User: A cysteine sits in a loop of the site I want to cover on peptide deformylase from Pediococcus pentosaceus. My design is a 90-residue minibinder.

Target sequence: MIKMNDITRDGNPVLRKRAEKLTFPLDPKYLKVADEMMEYLKNSQDPAIAEKYHLRAGVGLAAPQIGLSIQMASVLVPGPDNTIDLEETLVNPVIVSQSVQIAALEEGEGCLSVDKDVPGYVPRHDRITVRYQTLDGEEKTIKLRDYPAIVCQHEIDHLKGTLFYDHINKENPLDIEDNAILIG

Starting binder: SYEPDDPEMRKRLYKRFKKFIRRYPDLTEEEKEELWKLYLEAYKKYGKDVKNLSDLMLVFGIISMIIDKRYLRMKGKKPPSDIYYRPYDL

Predicted structure:
Amino acid sequence: MIKMNDITRDGNPVLRKRAEKLTFPLDPKYLKVADEMMEYLKNSQDPAIAEKYHLRAGVGLAAPQIGLSIQMASVLVPGPDNTIDLEETLVNPVIVSQSVQIAALEEGEGCLSVDKDVPGYVPRHDRITVRYQTLDGEEKTIKLRDYPAIVCQHEIDHLKGTLFYDHINKENPLDIEDNAILIG
Amino acid sequence: SYEPDDPEMRKRLYKRFKKFIRRYPDLTEEEKEELWKLYLEAYKKYGKDVKNLSDLMLVFGIISMIIDKRYLRMKGKKPPSDIYYRPYDL
Repeated sequence: MIKMNDITRDGNPVLRKRAEKLTFPLDPKYLKVADEMMEYLKNSQDPAIAEKYHLRAGVGLAAPQIGLSIQMASVLVPGPDNTIDLEETLVNPVIVSQSVQIAALEEGEGCLSVDKDVPGYVPRHDRITVRYQTLDGEEKTIKLRDYPAIVCQHEIDHLKGTLFYDHINKENPLDIEDNAILIG
Repeated sequence: SYEPDDPEMRKRLYKRFKKFIRRYPDLTEEEKEELWKLYLEAYKKYGKDVKNLSDLMLVFGIISMIIDKRYLRMKGKKPPSDIYYRPYDL
């Protein structure tokens, strides 16, 4: 079970490396890692489990955040009325198309690996198309917009060694394109 | 300053409000005015203790939920029964 002490924190070089592509079939150890990453997200979103183990609630987790410099990230985006808007583990993901239209979370972004609050708008593409492989090596393409698109861009950035605050305007953190869509 | 009655803060609020309501393409001018009044009222209520950008962004999130609920009511749409805007780490 992944716990908060297993999460790599900002300052650790693994978060700044470009992660390695995985080849198929995956080593069974990585199948176990994928299961544990998704388990963390589910546990973190369950109020009883998150309270018991002191988990920060999350919608995404990239392998570098547990110390593994590999191109794997899990996302679990809840929807309304106890639905799930997106549940996926992305292997070797690539953004193959992105909108000119910019969006950002109106409350800014947070990261399991960044303990301090870093305020500001994080400009993202409102719509993206992601090509990736499943855990069994099948290639898939998914089109995303708004919140799920922002989550996936955040996680794919981790695989490139980019942290969310790299995108914030340091001189004026609330500066963003006039036509940006604020998601909240 | 971040005070609700500060003219500079009011300019910031209006600039953000204009960006925010772009998500609602079917608003009339009367509806925009109603939402703007609610936006200001919400900031007066929730923005009293804002001291920094982190506080301000949190309050913006609260206000956004209030405005979204009003918009749905204006348009006769059902809000989600379990609206949650818990900050999640991405």

How do they meet?

Model: The binder's tail lies against that cysteine, target Cys111, while binder helices 1 and 3 meet the surface around target Glu106. Every structure and effect on binding described here is a computed prediction, with no laboratory measurement behind it.

User: Binder Tyr84 rests against target Pro78, Gly79 and Pro80. Is binding lost with Tyr84Val?

Model: No, it is predicted to be preserved. The variant cannot be placed reliably, so its contacts are unknown, but the ring seems dispensable.

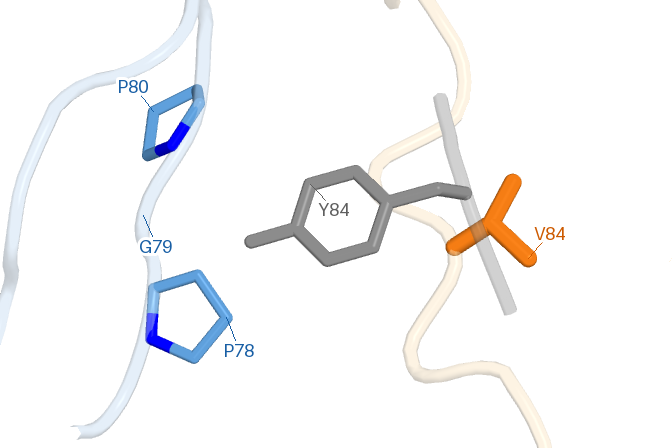
Tyr84Val, with the old side chain gray, the new one orange, and target Pro78, Gly79 and Pro80 blue. Throughout, dashed lines are the polar contacts of just the one model drawn; the text follows the consensus of the predictions, so the two can differ.

User: Met57, in binder helix 3, touches target Glu107, Pro119, Gly120, Tyr121 and Leu174. Characterise the effect of Met57Ser.

Model: Neutral: predicted binding is essentially unaltered. No dependable structure emerges to explain why so much smaller a side chain is tolerated.

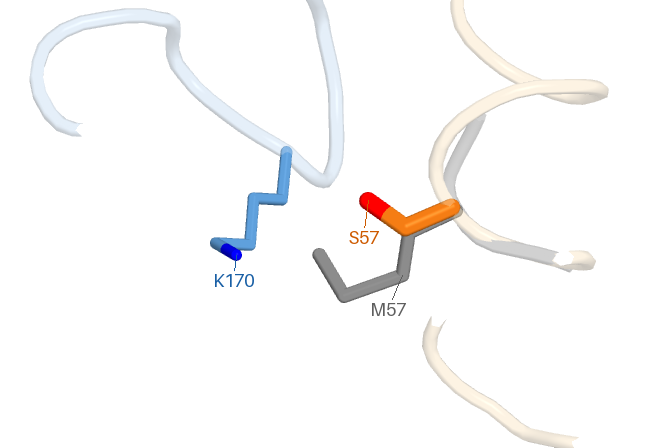
Met57Ser, with the old binder laid onto the new pose and target Lys170 drawn.

User: Arg86, in the binder's tail, has no stable contact with the target. Does Arg86Leu improve affinity?

Model: No, predicted affinity drops. The variant's placement is uncertain, and the contacts do not explain the loss.

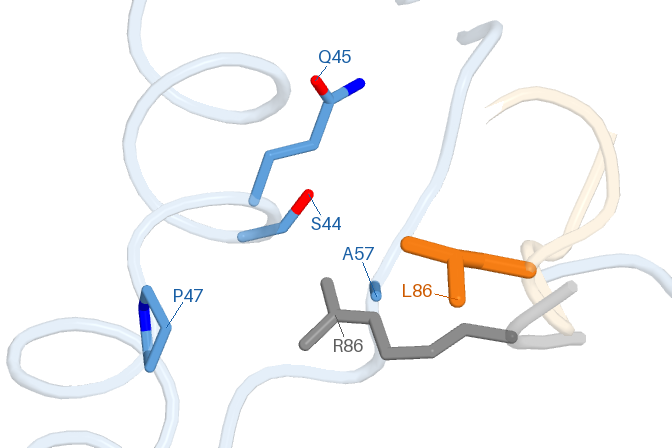
Arg86Leu with target Ser44, Gln45, Pro47 and Ala57.

User: Ser54, in binder helix 3, hydrogen-bonds to target Asp117. Does Ser54Asn give the target a stronger partner?

Model: No, an equivalent one is predicted. The pose is too uncertain to tell whether asparagine keeps that bond. The start remains the best design so far.

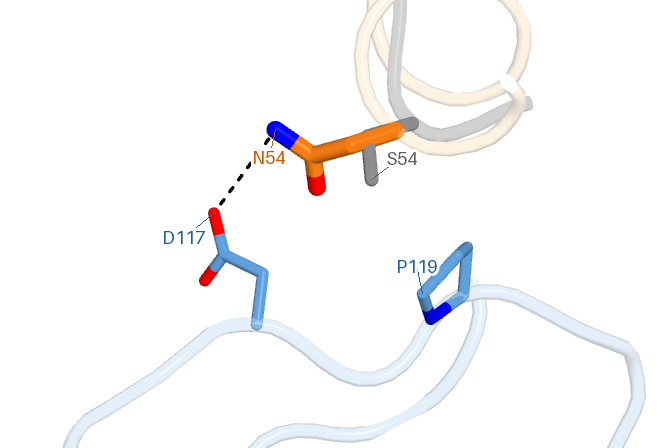
Ser54Asn with target Asp117 and Pro119.

User: Binder Tyr88 touches target Gln45, Ala57 to Val59, and Pro78, while binder Asp89 forms a salt bridge with target Arg56. Is binding lost with Arg86Ala, Tyr88Arg and Asp89Phe together?

Model: No, it is preserved in the prediction. Ala86 meets target Tyr147, Arg88 pairs with target Asp117, and Phe89 lies against target Arg56 and Cys111. Gains and losses may cancel, and the set is not carried forward.

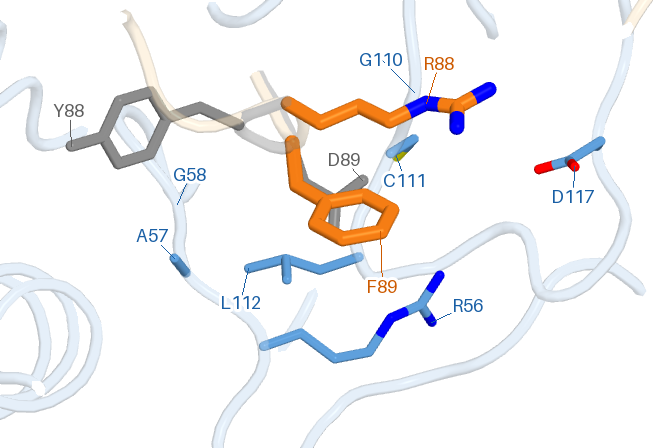
Asp89Phe and Tyr88Arg with target Arg56, Cys111 and Asp117.

User: Lys19, in binder helix 1, forms a salt bridge with target Asp178 and touches target Leu182. Characterise the effect of Lys19Arg.

Model: Favourable: predicted binding improves, and the mutation is kept. Arginine retains both interactions and adds a hydrogen bond to the backbone of target Asp178. Its broad guanidinium group probably helps it reach side chain and backbone together.

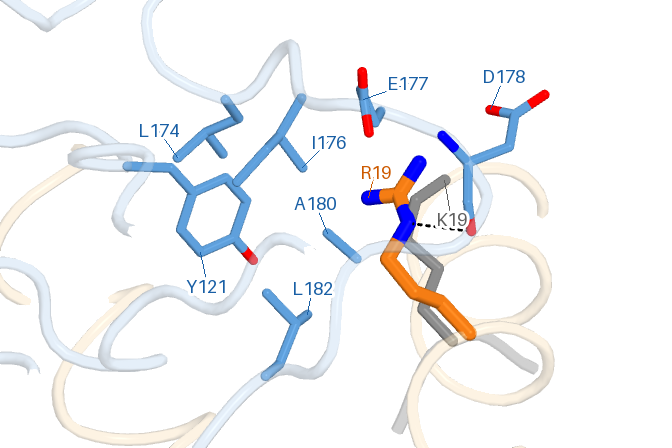
Lys19Arg with target Ile176, Asp178 and Leu182.

User: Binder Met57 still sits against target Pro119, Tyr121 and their neighbours. Does Met57Leu improve affinity?

Model: No, computed affinity drops, and no reliable pose emerges. Since serine is tolerated, a poor fit of the branched leucine seems likelier than a strict need for methionine.

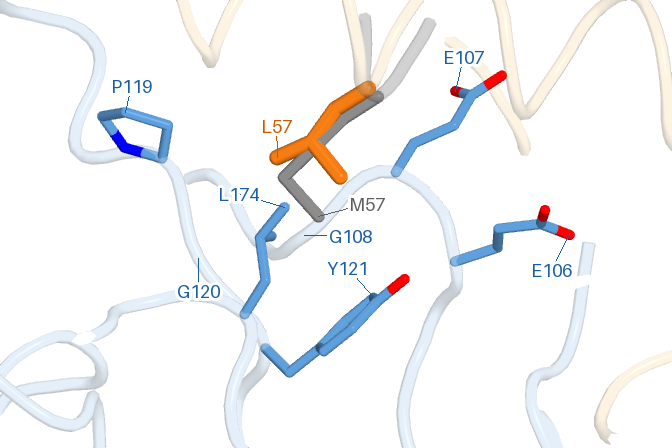
Met57Leu with target Glu107, Pro119, Tyr121 and Leu174.

User: Binder Tyr88 lies along target Ala57 to Val59. Does Tyr88Arg alone make a stronger partner than the best design so far?

Model: Yes, a slightly stronger one is predicted, and it is carried forward. Arg88 forms a salt bridge with target Asp117 and hydrogen-bonds to the backbone of target Glu107 and Gly110. A positive charge plausibly suits this acidic stretch.

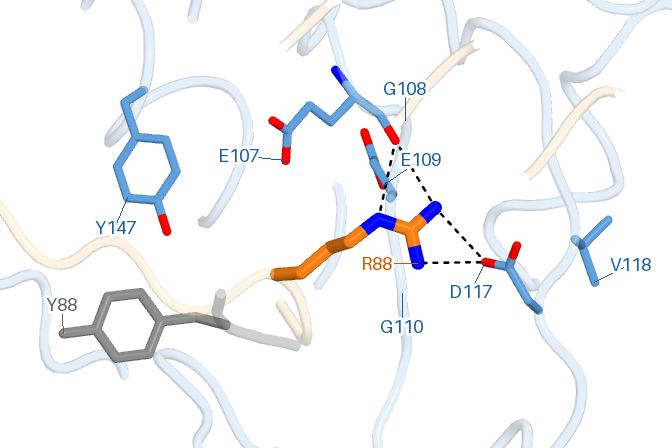
Tyr88Arg with target Glu107, Glu109, Gly110 and Asp117.

User: Phe60, in binder helix 3, only grazes target Glu106 and Tyr121. Is binding lost with Phe60Val?

Model: Yes, predicted binding declines. Valine touches target Glu106, but that glutamate loses its salt bridges to binder Arg16 and Arg23 and its hydrogen bond to binder Ser64. The ring may help position this polar network.

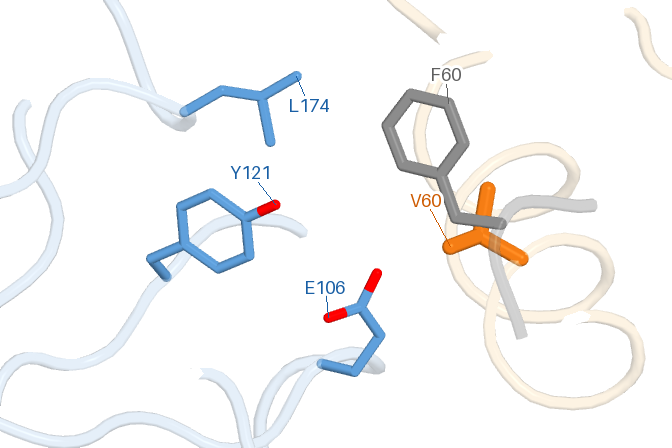
Phe60Val with target Glu106, Tyr121 and Leu174.

User: Binder Phe20, in helix 1, touches target Glu106, while binder Arg88 and Asp89 pair with target Asp117 and Arg56. Characterise Phe20Ser, Arg88Tyr and Asp89Tyr together.

Model: Unfavourable: modelled binding suffers. Ser20 hardly reaches target Glu106, Tyr88 meets target Glu109 and Gly110, and Tyr89 lies against target Arg56. Losing both tail salt bridges may contribute, though this trial isolates no mutation.

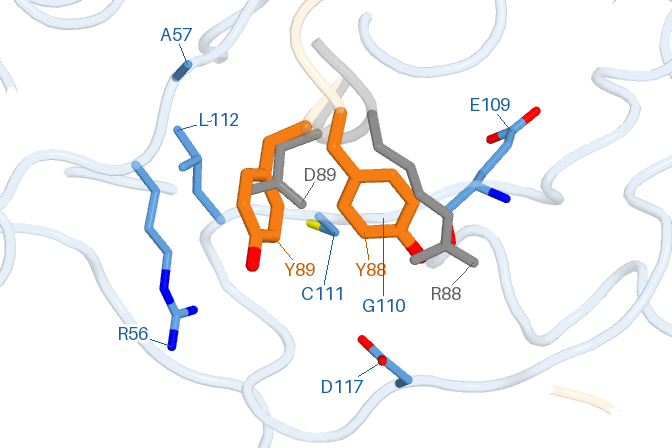
Asp89Tyr and Arg88Tyr with target Arg56, Glu109, Gly110 and Asp117.

User: Lys15, in binder helix 1, just brushes target Asp178. Does Lys15Gly improve affinity?

Model: No, predicted affinity drops slightly. Glycine makes no lasting contact, and its flexibility may destabilise the helix.

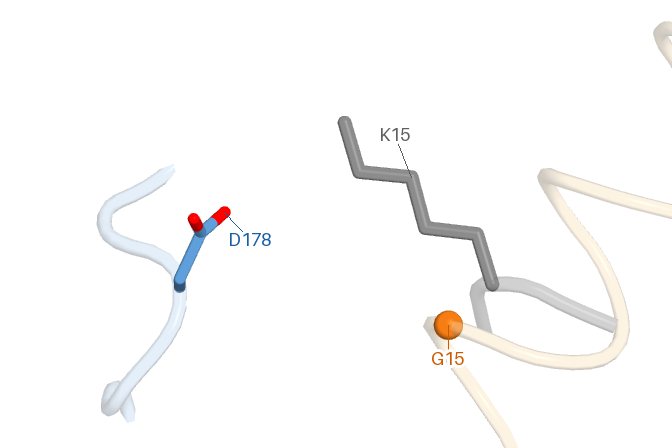
Lys15Gly with target Asp178.

User: Binder Asp89 pairs with target Arg56 and hydrogen-bonds to the backbone of target Cys111. Does Asp89Tyr alone make a stronger partner?

Model: No, an equivalent one is expected. Tyrosine loses both interactions but keeps the packing along target Gly110 to Leu112 and adds a backbone bond to target Ala57. The earlier loss with Phe20Ser and Arg88Tyr therefore probably involves those mutations or the combination.

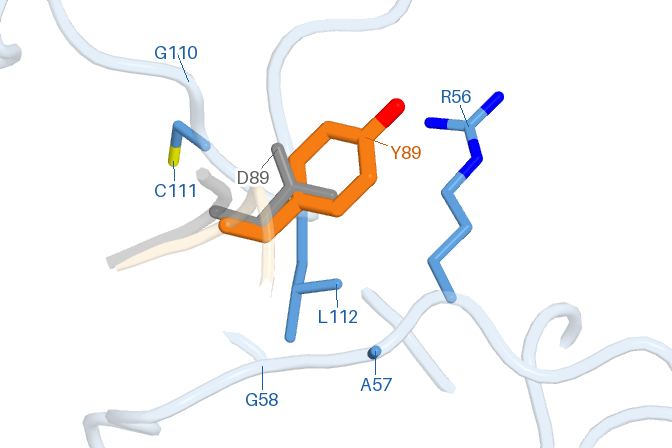
Asp89Tyr with target Arg56, Ala57, Cys111 and Leu112.

User: Pro87, in the binder's tail, rests on target Ala57 to Val59. Is binding lost with Pro87Tyr?

Model: No, predicted binding holds. Tyrosine reaches target Gln45 and Pro78, but binder Arg23 loses its salt bridge to target Glu106, perhaps offsetting the gain. Proline stays.

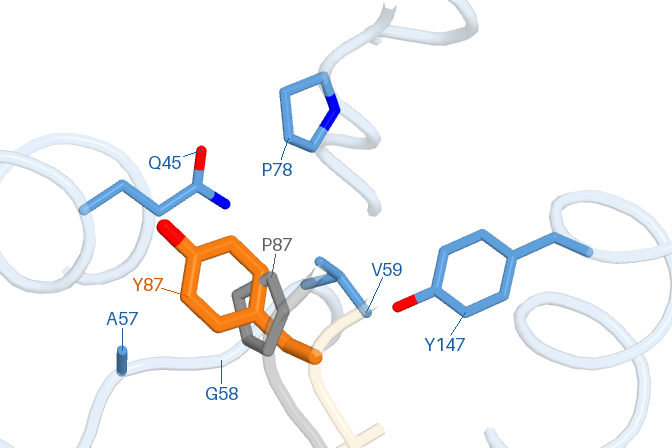
Pro87Tyr with target Gln45, Ala57, Val59 and Pro78.

User: In binder helix 1, Arg16 bonds to target Glu106 and Tyr121, Arg19 bonds to target Ile176 and Asp178, and Phe20 touches target Glu106. Characterise Arg16Val, Arg19Lys and Phe20Ser together.

Model: Very favourable: predicted binding improves greatly, and all three are kept. Val16 makes only light contact, Ser20 hydrogen-bonds to target Glu106, and Lys19 forms a backbone-to-backbone bond with target Leu182. Binder Arg22 also gains contacts with target Ala180 and Ile181. Smaller side chains may let the helix settle against the target's terminal strand, but no single mutation can take the credit.

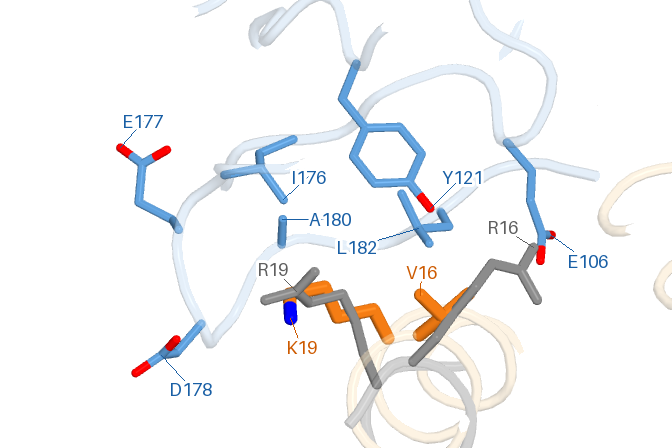
Arg19Lys and Arg16Val with target Glu106, Tyr121, Asp178 and Leu182.

User: Binder Ser20 now bonds to target Glu106, binder loop residue Asp82 sits near the like-charged target Asp81, and binder Asp89 pairs with target Arg56. Do Ser20Trp, Asp82His and Asp89Ile improve affinity?

Model: No, predicted affinity drops sharply. Trp20 still bonds to target Glu106 and also presses on target Leu182, His82 bonds to target Asn82, and Ile89 keeps only packing contacts. Binder Lys19 and Arg22 lose hydrogen bonds to the target's backbone, so tryptophan may wedge helix 1 away, although its effect is not isolated.

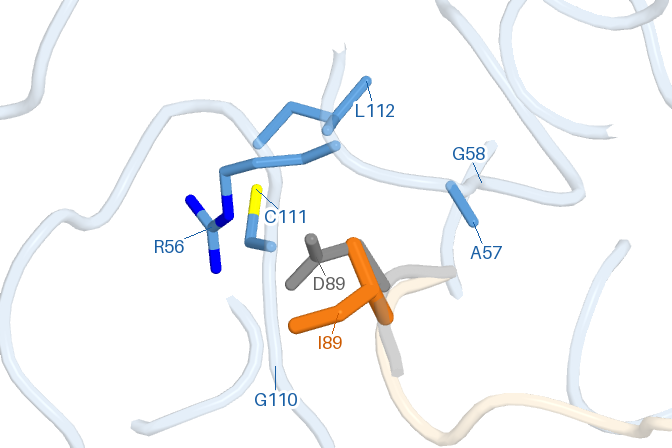
Asp89Ile with target Arg56, Gly110, Cys111 and Leu112.

User: Binder Pro87 still lies on target Ala57 to Val59. Does Pro87Arg make a stronger partner than the best design so far?

Model: Yes, a stronger one is predicted, and it is kept. Arg87 now forms the salt bridge with target Asp117, while binder Arg88 lies against target Ala57 and binder Arg86 engages target Gln45. Both the charge and a backbone freed from proline's ring may help the tail rearrange.

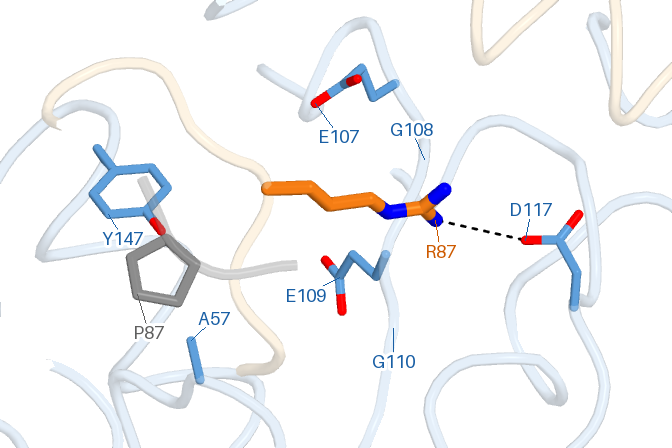
Pro87Arg with target Ala57, Glu107, Glu109 and Asp117.

User: In this tail, binder Asp89 still pairs with target Arg56. Is binding lost with Asp89Trp?

Model: No, modelled binding is preserved. Tryptophan lies against target Arg56 and Gly110 to Leu112 and keeps the backbone bonds to target Ala57 and Val59, which may matter more than the charge.

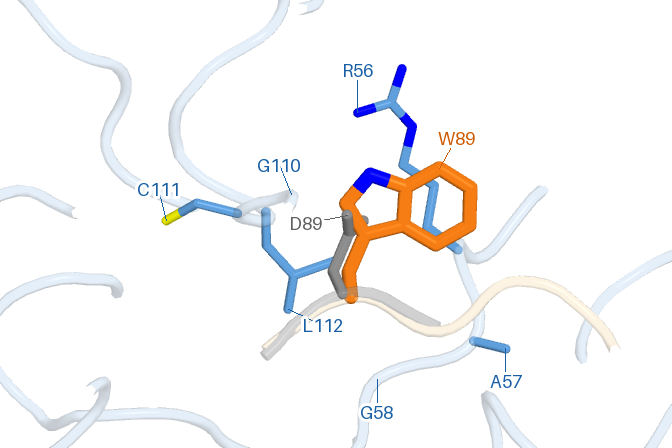
Asp89Trp with target Arg56, Ala57, Cys111 and Leu112.

User: Characterise Asp89Val, which replaces the same salt-bridging aspartate with a small branched residue.

Model: Neutral: predicted binding is about the same, so aspartate stays. Valine keeps those backbone bonds and the packing around target Cys111. This suggests that the similar isoleucine is not the main cause of the earlier sharp drop.

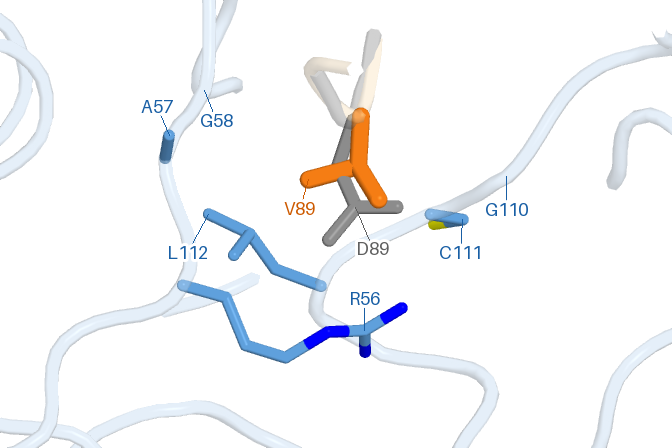
Asp89Val with target Arg56, Ala57, Cys111 and Leu112.

User: Binder Met57 touches target Pro119, Tyr121 and Leu174, binder Phe60 skims target Glu106, and binder Arg87 pairs with target Asp117. Do Met57Arg, Phe60Tyr and Arg87Asn improve affinity?

Model: No, computed affinity falls steeply. Arg57 takes over target Asp117 but leaves target Tyr121 and Leu174. Tyr60 meets target Glu106, which loses its bond to binder Ser64, and Asn87 bonds to target Glu107. Lost hydrophobic packing and a shifted tail may both contribute, but the mutations cannot be separated.

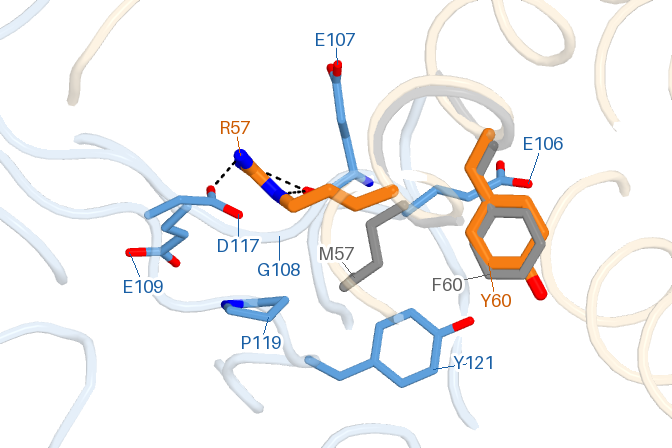
Met57Arg and Phe60Tyr with target Glu106, Asp117, Pro119 and Tyr121.

User: Which design ranks highest overall?

Model: The one carrying Arg16Val, Phe20Ser, Pro87Arg and Tyr88Arg, with lysine back at position 19. It is predicted to bind far better than the start, and its interface is modelled with confidence.

Its sequence: SYEPDDPEMRKRLYKVFKKSIRRYPDLTEEEKEELWKLYLEAYKKYGKDVKNLSDLMLVFGIISMIIDKRYLRMKGKKPPSDIYYRRRDL

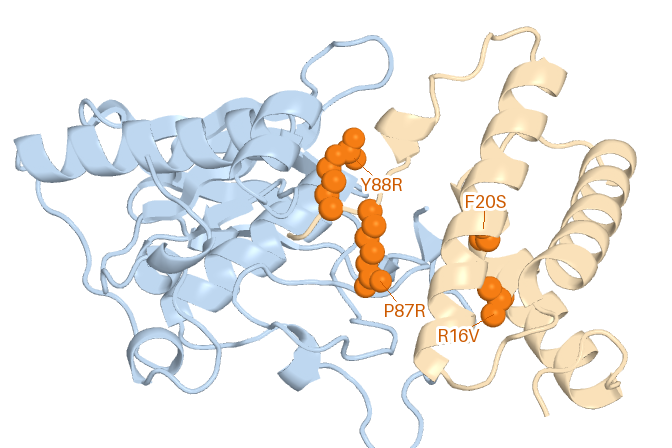
The final complex, with the target pale blue, the binder pale orange and side chains that differ from the start as orange spheres.

User: What does this target want from a binder?

Model: The predictions favour a tail held by backbone hydrogen bonds and ending in a hydrophobic residue. Binder Leu90, which no trial varies, nestles among target Val59, Leu105, Ile150, Val151 and His154. Binder position 89 accepts aspartate, tyrosine, tryptophan or valine, so its backbone seems more important than its side chain. Arginine is favoured at binder positions 87 and 88, with one reaching target Asp117.

On binder helix 1, the predictions favour Val16, Lys19 and Ser20 as a set. Binder Lys19 and Arg22 hold the target backbone from Asp178 to Leu182, while binder Ser20, Arg23 and Ser64 supply polar partners for target Glu106. On helix 3, binder Leu53 and Met57 cover the nonpolar patch at target Pro119 and Leu174.

The binder changes to avoid are leucine at 57 or 86, valine at 60 and, more mildly, glycine at 15. Tryptophan at 20 and arginine at 57 are also suspect, though each appears only alongside other mutations.